# Substitutions in a minibinder against a Streptomyces NTF2 family protein

The target is a nuclear transport factor 2 (NTF2) family protein from Streptomyces. Its binding site spans helices, loops and strands, and mixes aromatic and aliphatic side chains with polar and charged ones.

Target sequence: MALNDNIQNLSATDNVRVVAEFSDLYFFKGDKEAAFKLLADDCVTVEAEGLPYGGEWKGADGFDRMIGHITDLFESTVNTFHVKYRDAGDVVLADADLNMRNRRTGKVLPMRVIELWHVVDGKIKRIEVFYQDTKAVSDHAQGK

Starting minibinder, 90 residues: SRLDSVYRALRPVYGPFFFRLFFYDFFKAARSGEREGFKKLSVDQLEDYAKALKKLYKKAKKSGKASEEDLAVVLEYRRIIVDVLKEKLQ

Here is the predicted structure of the unmutated complex.
């Protein structure tokens, strides 16, 4: 499987750079303090309501707790197909095909995911996550 | 750090968002003591990471954008993961 062949070159705008830097700091380097400086004080992260981690997660603390819930349920996998990032003005769009492996069962669910990252004055103010099939993700989280 | 070498070797080829979703547990484990962190990963993850690191090493080397020193660290992480995997399968 071509692990990285599907990554597309993206135009590097200021907003794309903010989201990329947040991602590097938080997920790759584990420097949460530096990462959280890129979030607006009133940042809200929204996950699909029907999921165990659904709803609004307020602030840096909310984001951090939300990620904890997701990573408690699902392992990261390296068998994804592609990720594209597009600058849509004050929104950065992340367009990904994921393989969501359930930590408890080992089962893998392929899922198309779209994320909208709202950037205002160099800070991430809102993150919204959309799944092609929220019911499938909910069932998967429950082990079925 | 050694993890910085992995970042320098791979990021120019694959971009920052790719590693968020695909290597999160790897980076977390590497920061948590490497071998001791990797021991906490599932067999499935260890197998996936060993295979992925080999492929990523080959692509990063072919690109010409990574130093030999940084590339060697990628292979060292793979060796550690393979050793942990063998230990778990005994």
């Amino acid at each position: 499987m071509a692990l990285n062949d599907n990554i597309q070159n993206l135009s590097a705008t200021d907003n794309v750079r903010v989201v990329a830097e947040f991602s590097d700091l938080y997920f790759f380097k584990g420097d949460k303090e530096a990462a959280f400086k890129l979030l607006a004080d009133d940042c809200v992260t929204v996950e699909a309501e029907g999921l165990p981690y659904g709803g609004e997660w307020k602030g840096a603390d909310g984001f951090d707790r939300m990620i904890g819930h997701i990573t408690d349920l699902f392992e990261s996998t390296v068998n994804t197909f592609h990720v594209k990032y597009r600058d849509a003005g004050d929104v950065v769009l992340a367009d990904a095909d994921l393989n969501m492996r359930n930590r408890r069962t080992g089962k893998v669910l392929p899922m198309r995911v779209i994320e909208l990252w709202h950037v205002v004055d160099g800070k991430i103010k809102r993150i919204e996550v959309f799944y092609q099939d929220t019911k499938a993700v909910s069932d998967h989280a429950q082990g079925k | 750090s050694r993890l910085d070498s992995v970042y320098r070797a791979l990021r120019p080829v694959y971009g920052p968002f790719f590693f968020r979703l695909f290597f999160y547990d790897f980076f977390k484990a590497a920061r948590s003591g490497e071998r001791e962190g990797f021991k906490k990963l599932s067999v499935d993850q260890l197998e996936d990471y060993a295979k992925a690191l080999k492929k990523l090493y080959k692509k990063a080397k072919k690109s010409g954008k990574a130093s030999e020193e940084d590339l060697a660290v990628v292979l060292e992480y793979r060796r550690i993961i393979v050793d942990v995997l063998k230990e778990k399968l005994q």

All structures and binding outcomes here are computed predictions, not measurements. Each variant is compared with the parent sequence, meaning the best design up to that point, and every substitution is in the binder.

## 1. Tyr24Ser and Asp25Arg

Following Tyr24Ser and Asp25Arg, the binder is predicted to bind far more weakly. In the parent's helix 2, Tyr24 rests against target Phe27 and Thr71, while Asp25 forms a salt bridge with target Arg103 and a backbone hydrogen bond to target Ser76. The variant cannot be placed reliably. Losing the ring and facing an arginine with another arginine are both plausible causes. The parent sequence is kept.

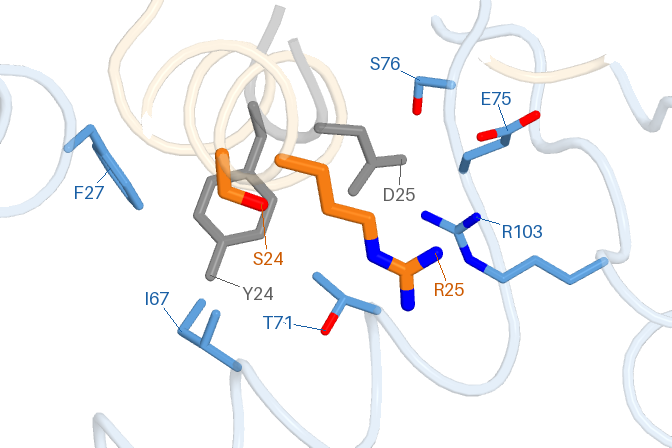
Tyr24Ser and Asp25Arg near target Phe27, Thr71, Ser76 and Arg103, with old side chains gray, new ones orange and target residues blue. Each close-up shows one of several predicted models, with close polar atoms joined by dashes; a bond that most other predictions lack is treated as absent in the text.

## 2. Arg20Phe and Gln45Ala

With the parent sequence as the baseline, Arg20Phe with Gln45Ala lowers predicted affinity. In helix 2, the phenylalanine keeps contact with target Phe27 and adds Ser23, but cannot replace the salt bridge to target Glu115. In helix 4, the alanine only grazes target Glu75, against which glutamine packs. The binder also shifts, so the cost cannot be assigned to one position. Neither substitution is retained.

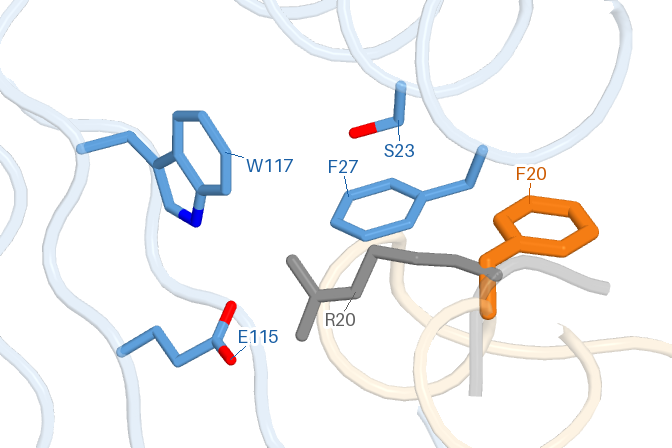
Arg20Phe beside target Ser23, Phe27, Glu115 and Trp117.

## 3. Tyr7Leu and Leu21Phe

Computed affinity following Tyr7Leu and Leu21Phe turns out lower. Tyr7, in binder helix 1, hydrogen-bonds to target Asp24 and lies against target Phe28; leucine, lacking a polar group, keeps only the latter contact. In helix 2, the new phenylalanine reaches target Phe27. The lost hydrogen bond may outweigh this added packing, and the parent sequence stands.

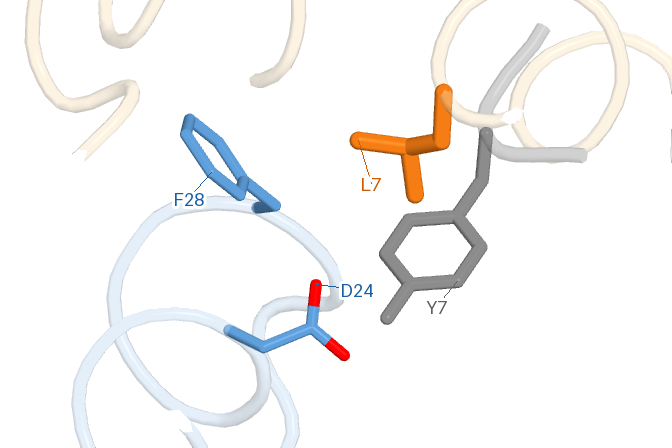
Tyr7Leu beside target Asp24 and Phe28.

## 4. Tyr7Leu and Lys55Gln

According to the structural model, Tyr7Leu with Lys55Gln decreases binding. The leucine touches target Phe28 and Lys29 but again gives up the hydrogen bond to Asp24, and the binder shifts. Binder position 55, in helix 4, has no persistent target contact with either side chain. Tyr7Leu is therefore the likelier cause, and both substitutions are dropped.

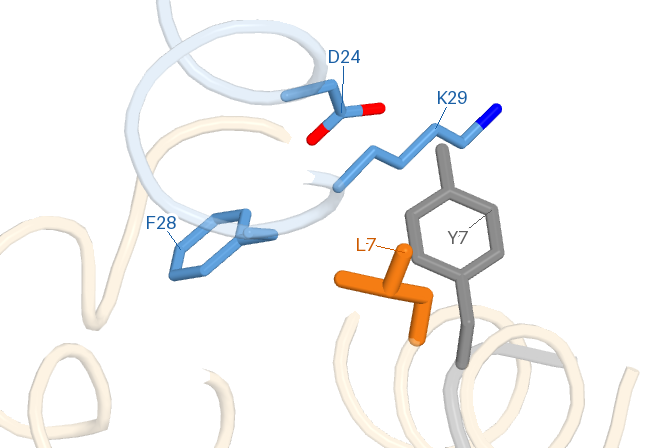
Tyr7Leu with target Asp24, Phe28 and Lys29.

## 5. Leu21Trp and Phe27Leu

With Leu21Trp and Phe27Leu, the modelled interface is better than that of the parent sequence. Binder Leu21 only brushes target Ser76 and Thr77, whereas the larger tryptophan reaches a hydrophobic patch of target Ile67, Ile70 and Leu98. Further along helix 2, position 27 contacts target Phe28 with either side chain. The indole's new packing probably explains the gain, although it is not tested alone. Both substitutions are carried forward.

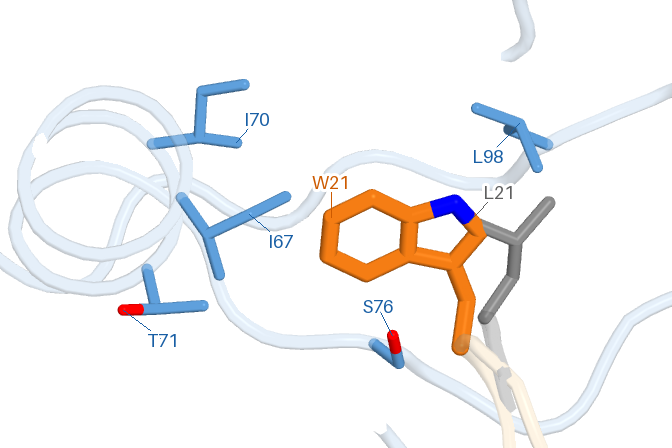
Leu21Trp among target Ile67, Ile70, Thr71, Ser76 and Leu98.

## 6. Tyr7Arg and Phe17Trp

Set against the parent sequence, the variant with Tyr7Arg and Phe17Trp is expected to bind more weakly. Arginine replaces the tyrosine's hydrogen bond to target Asp24 with a salt bridge, but brings positive charge near target Lys29. In the loop before helix 2, tryptophan keeps target Tyr85 and exchanges Ser23 for Val16, Val19 and Ala20. The binder shifts, and its Trp21 leaves target Ile70. Repulsion or added bulk could be responsible; neither substitution is kept.

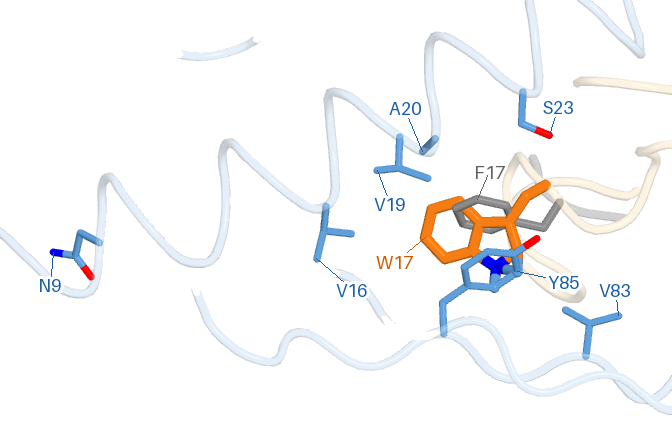
Phe17Trp near target Val16, Val19, Ala20, Ser23 and Tyr85.

## 7. Tyr7Ala and Arg20Tyr

Following Tyr7Ala and Arg20Tyr, predicted binding is far weaker. Alanine loses the hydrogen bond to target Asp24. The new tyrosine spreads over target Ser23, Asp24, Phe27 and Phe28, giving up the salt bridge to Glu115. As the binder moves, its Arg11 also releases target Asp24, so that carboxylate loses both polar partners, a plausible source of the large penalty. The parent sequence is unchanged.

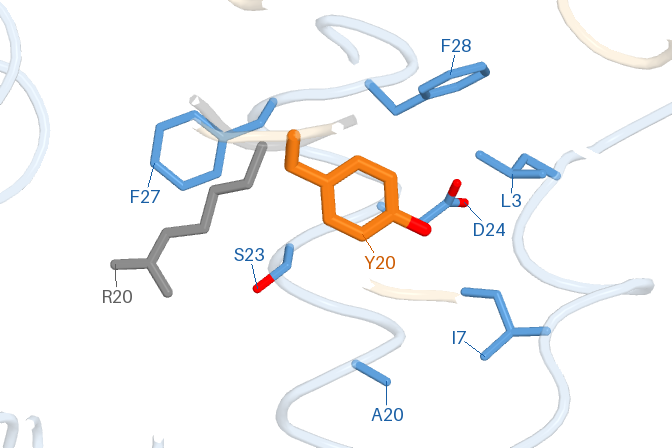
Arg20Tyr near target Ser23, Asp24, Phe27 and Phe28.

## 8. Asp25Leu, Leu27Lys, Asp44Arg and Ala52Ile

Relative to the parent sequence, combining Asp25Leu, Leu27Lys, Asp44Arg and Ala52Ile sharply lowers predicted affinity. No dependable bound arrangement emerges. In the parent, Asp25 pairs with target Arg103, Leu27 meets target Phe28, Asp44 skims target Arg101, and Ala52 sits against target Val78. Removing acids and adding positive charge near these arginines is probably unfavorable, but the individual effects cannot be separated. All are discarded.

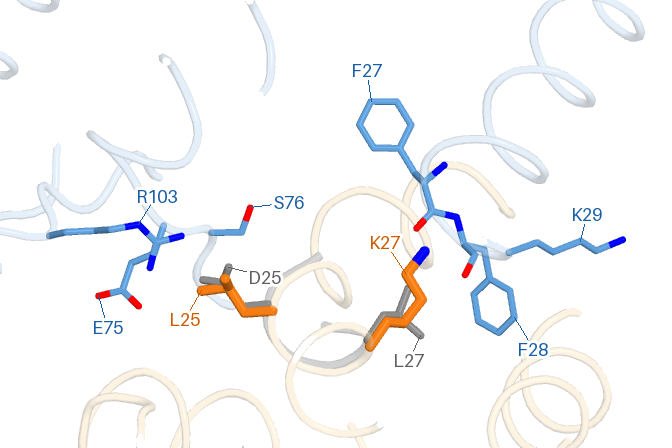
Asp25Leu and Leu27Lys, overlaid on the parent's pose, near target Phe28, Lys29, Glu75 and Arg103.

## 9. Gln45Lys and Asp48Ser

Predicted affinity after Gln45Lys and Asp48Ser, both in helix 4, turns out lower. Lysine gains a salt bridge with target Glu75 but approaches the like charge of target Arg103. Serine still touches target Val78 but loses the aspartate's salt bridge to target Arg101. The new ion pair apparently fails to repay these costs, and the parent sequence is retained.

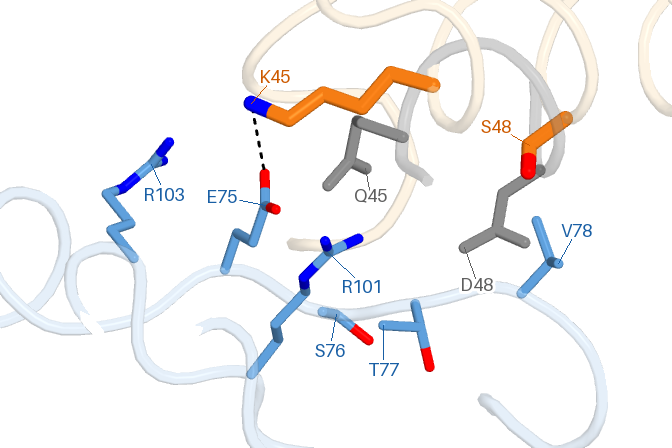
Gln45Lys and Asp48Ser beside target Glu75, Val78, Arg101 and Arg103.

## 10. Phe17Tyr and Arg20Gly

According to the structural model, Phe17Tyr with Arg20Gly increases binding. The local contacts do not explain this: tyrosine keeps target Tyr85 but loses Ser23, and glycine forfeits the salt bridge to target Glu115. However, the binder resettles, with its Phe18 reaching target Val83 and its Trp21 gaining target Phe27 and a hydrogen bond to target Ser76. Removing the long side chain may permit this fit. Both substitutions are carried forward.

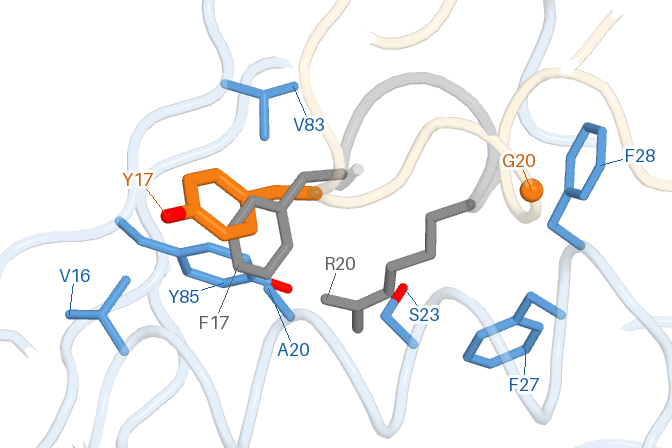
Phe17Tyr and Arg20Gly near target Ser23, Phe27, Phe28, Val83 and Tyr85.

## 11. Tyr7His, Pro12Ile, Asp44Tyr and Glu47Lys

With Tyr7His, Pro12Ile, Asp44Tyr and Glu47Lys, the computed interface improves on that of the parent sequence. Histidine preserves the hydrogen bond to target Asp24 and packs against target Phe28 and Lys29. In helix 4, where aspartate hardly reaches the target, Tyr44 covers target Thr77, Asn99, Arg101 and Val108 and hydrogen-bonds to Asn99. Binder positions 12 and 47 make no lasting target contact. Tyr44 is a likely contributor, though the binder also shifts and no substitution is isolated. All four are carried forward.

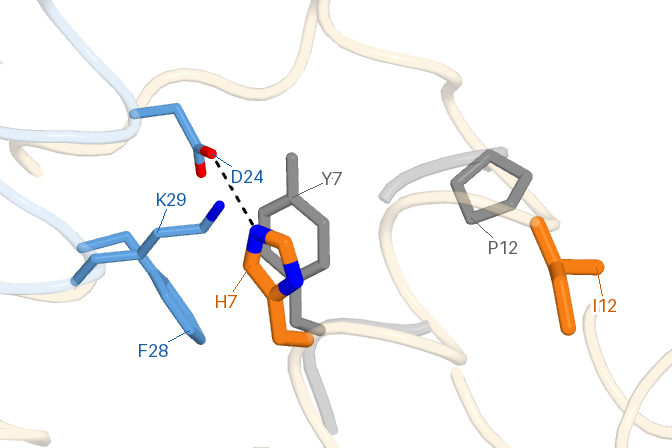
Tyr7His and Pro12Ile, shown with target Asp24, Phe28 and Lys29.

## 12. His7Ala and Leu27Phe

Compared with the parent sequence, the variant with His7Ala and Leu27Phe is predicted to bind far more weakly. Alanine retains target Phe28 but loses Lys29 and the hydrogen bond to Asp24, while binder position 27 meets target Phe28 as before. Binder Tyr44 also loses its hydrogen bond to target Asn99. The result again suggests that target Asp24 needs a partner at binder position 7. Neither substitution is kept.

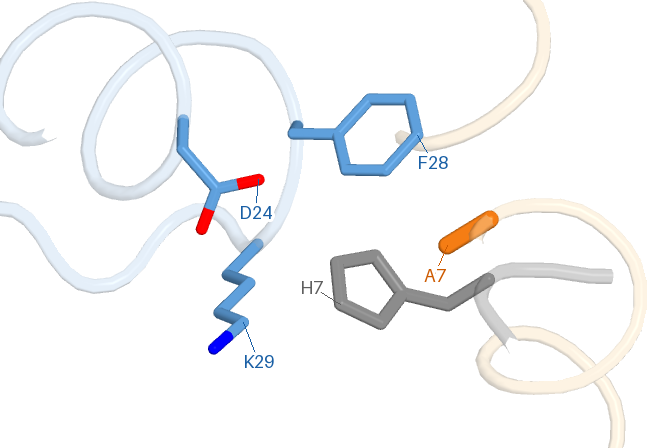
His7Ala beside target Asp24, Phe28 and Lys29.

## 13. Phe22Val and Gln45Leu

Following Phe22Val and Gln45Leu, modelled binding is far weaker. In helix 2, Phe22 packs against target Val78 and Phe81 and makes a backbone hydrogen bond to target Ser76; valine keeps only the Val78 contact. Leucine, like glutamine, touches target Glu75 and Thr77, but offers these polar residues a nonpolar surface. Either change may contribute, and the parent sequence stands.

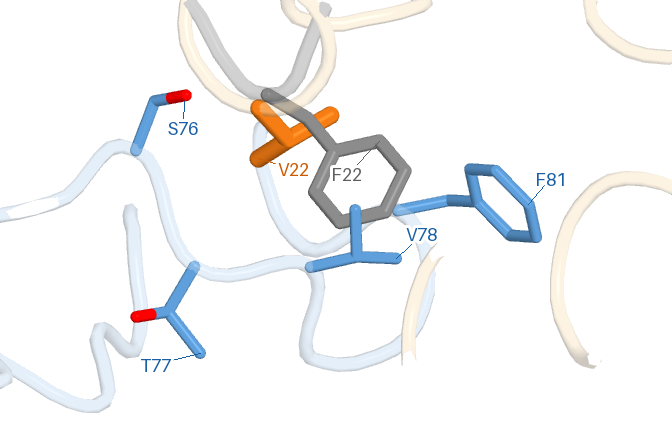
Phe22Val near target Ser76, Thr77, Val78 and Phe81.

## 14. Tyr14Met and Tyr17Trp

With the parent sequence as the baseline, Tyr14Met with Tyr17Trp greatly lowers expected affinity. In helix 1, methionine keeps target Phe81 but loses His82. Tryptophan adds contact with target Arg17 but lacks the tyrosine's backbone-to-backbone hydrogen bond with target Val83. As in variant 6, an indole may be too bulky for this binder loop, although it is never tested alone. Both substitutions are dropped.

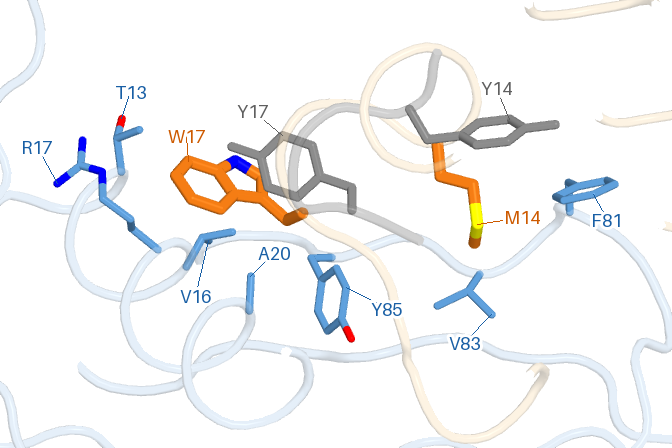
Tyr14Met and Tyr17Trp near target Val16, Arg17, Phe81, Val83 and Tyr85.

## 15. Trp21Leu and Phe22Met

Computed affinity following Trp21Leu and Phe22Met comes out lower. Leucine keeps target Phe27 and picks up Phe81, but loses the tryptophan's contacts with target Ile70, Thr71 and Ser76. Methionine preserves packing against target Val78 and Phe81. Both positions lose their backbone hydrogen bonds to target Ser76, suggesting that the aromatic pair helps seat helix 2. The parent sequence is retained.

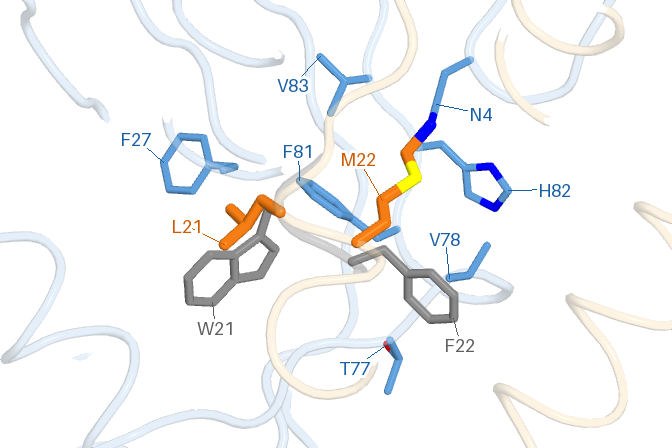
Trp21Leu and Phe22Met near target Phe27, Val78 and Phe81.

## 16. Tyr17Phe and Trp21Leu

In the structural model, Tyr17Phe with Trp21Leu greatly decreases binding. Both restore starting residues. Phenylalanine keeps target Tyr85 but loses Val16, Ala20 and the backbone hydrogen bond with Val83, while leucine holds only target Phe27. Loosening the binder's loop and helix 2 together may account for the size of the loss. Neither reversion is kept.

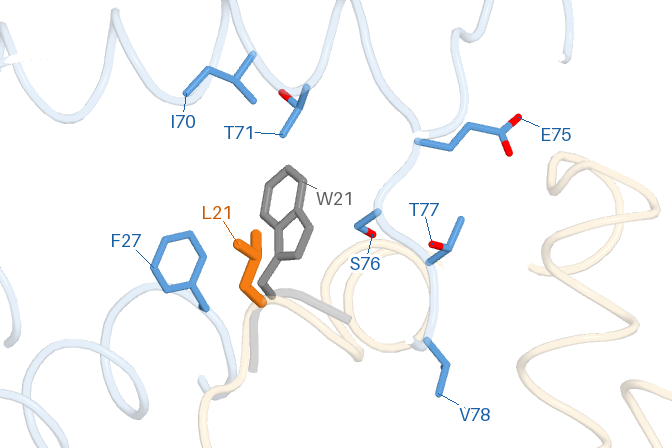
Trp21Leu among target Phe27, Ile70, Thr71 and Ser76.

## 17. Phe22Val and Tyr24Thr

With Phe22Val and Tyr24Thr, the predicted interface is worse than that of the parent sequence. Here valine maintains the phenylalanine's contacts and adds target Thr77. Threonine, however, gives up the tyrosine's packing against target Phe27, Ile67 and Thr71, and binder Trp21 loses its backbone hydrogen bond to target Ser76. The missing tyrosine ring is a plausible cause, consistent with variant 1. The parent sequence is kept.

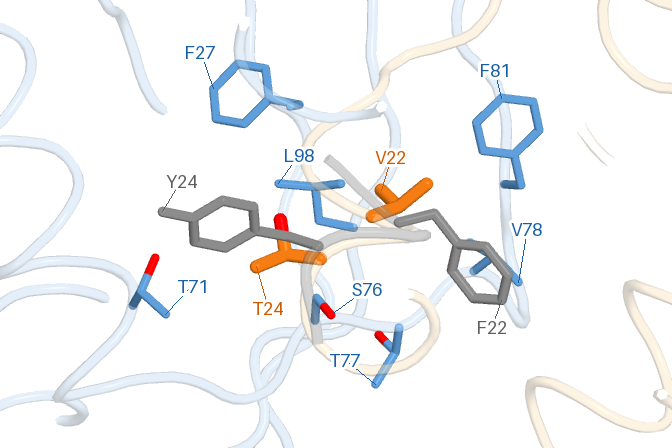
Phe22Val and Tyr24Thr near target Phe27, Thr71, Ser76, Val78 and Phe81.

## The final design and what the target favors

The best design is variant 11, which is predicted to bind far better than the start. It carries Tyr7His, Pro12Ile, Phe17Tyr, Arg20Gly, Leu21Trp, Phe27Leu, Asp44Tyr and Glu47Lys.

Final sequence: SRLDSVHRALRIVYGPYFFGWFFYDFLKAARSGEREGFKKLSVYQLKDYAKALKKLYKKAKKSGKASEEDLAVVLEYRRIIVDVLKEKLQ

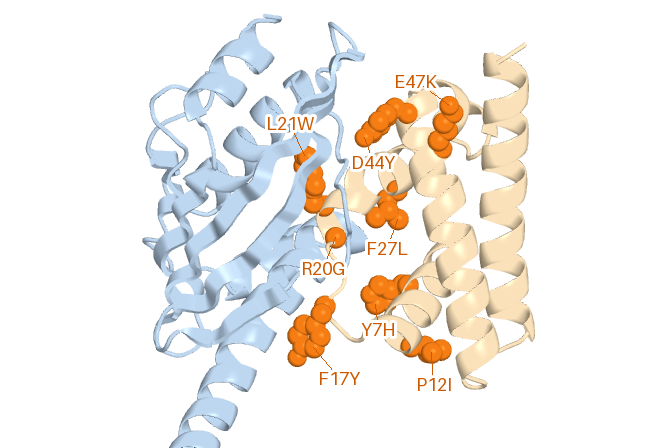
The final complex, with the target pale blue, the binder pale orange and side chains that differ from the start as orange spheres.

Because substitutions always come in groups, preferences at single positions are inferences. The predictions favor an aromatic center on binder helix 2: Trp21 and Tyr24 against the target surface around Phe27 and Thr71, and Phe22 against target Val78 and Phe81. Binder Tyr14, Phe18, Phe19 and Phe23 also gather around target Phe81. Nearby, the favored pairing is Tyr17, whose backbone bonds to target Val83, with a minimal Gly20.

Around this center, the predictions favor matched polar groups. Binder position 7 suits a hydrogen-bonding ring, histidine or tyrosine, that serves both target Asp24 and Phe28. Binder Arg11 pairs with target Glu21 and Asp24, binder Asp25 pairs with target Arg103, and binder Tyr44 extends the interface to target Asn99.

The predictions disfavor variants that put alanine, leucine or arginine at binder position 7, tryptophan at 17 or an aromatic ring at 20, or that remove the rings at 21, 22 or 24. They also argue against replacing binder Asp25 or Gln45, or bringing positive charge toward target Arg101 and Arg103.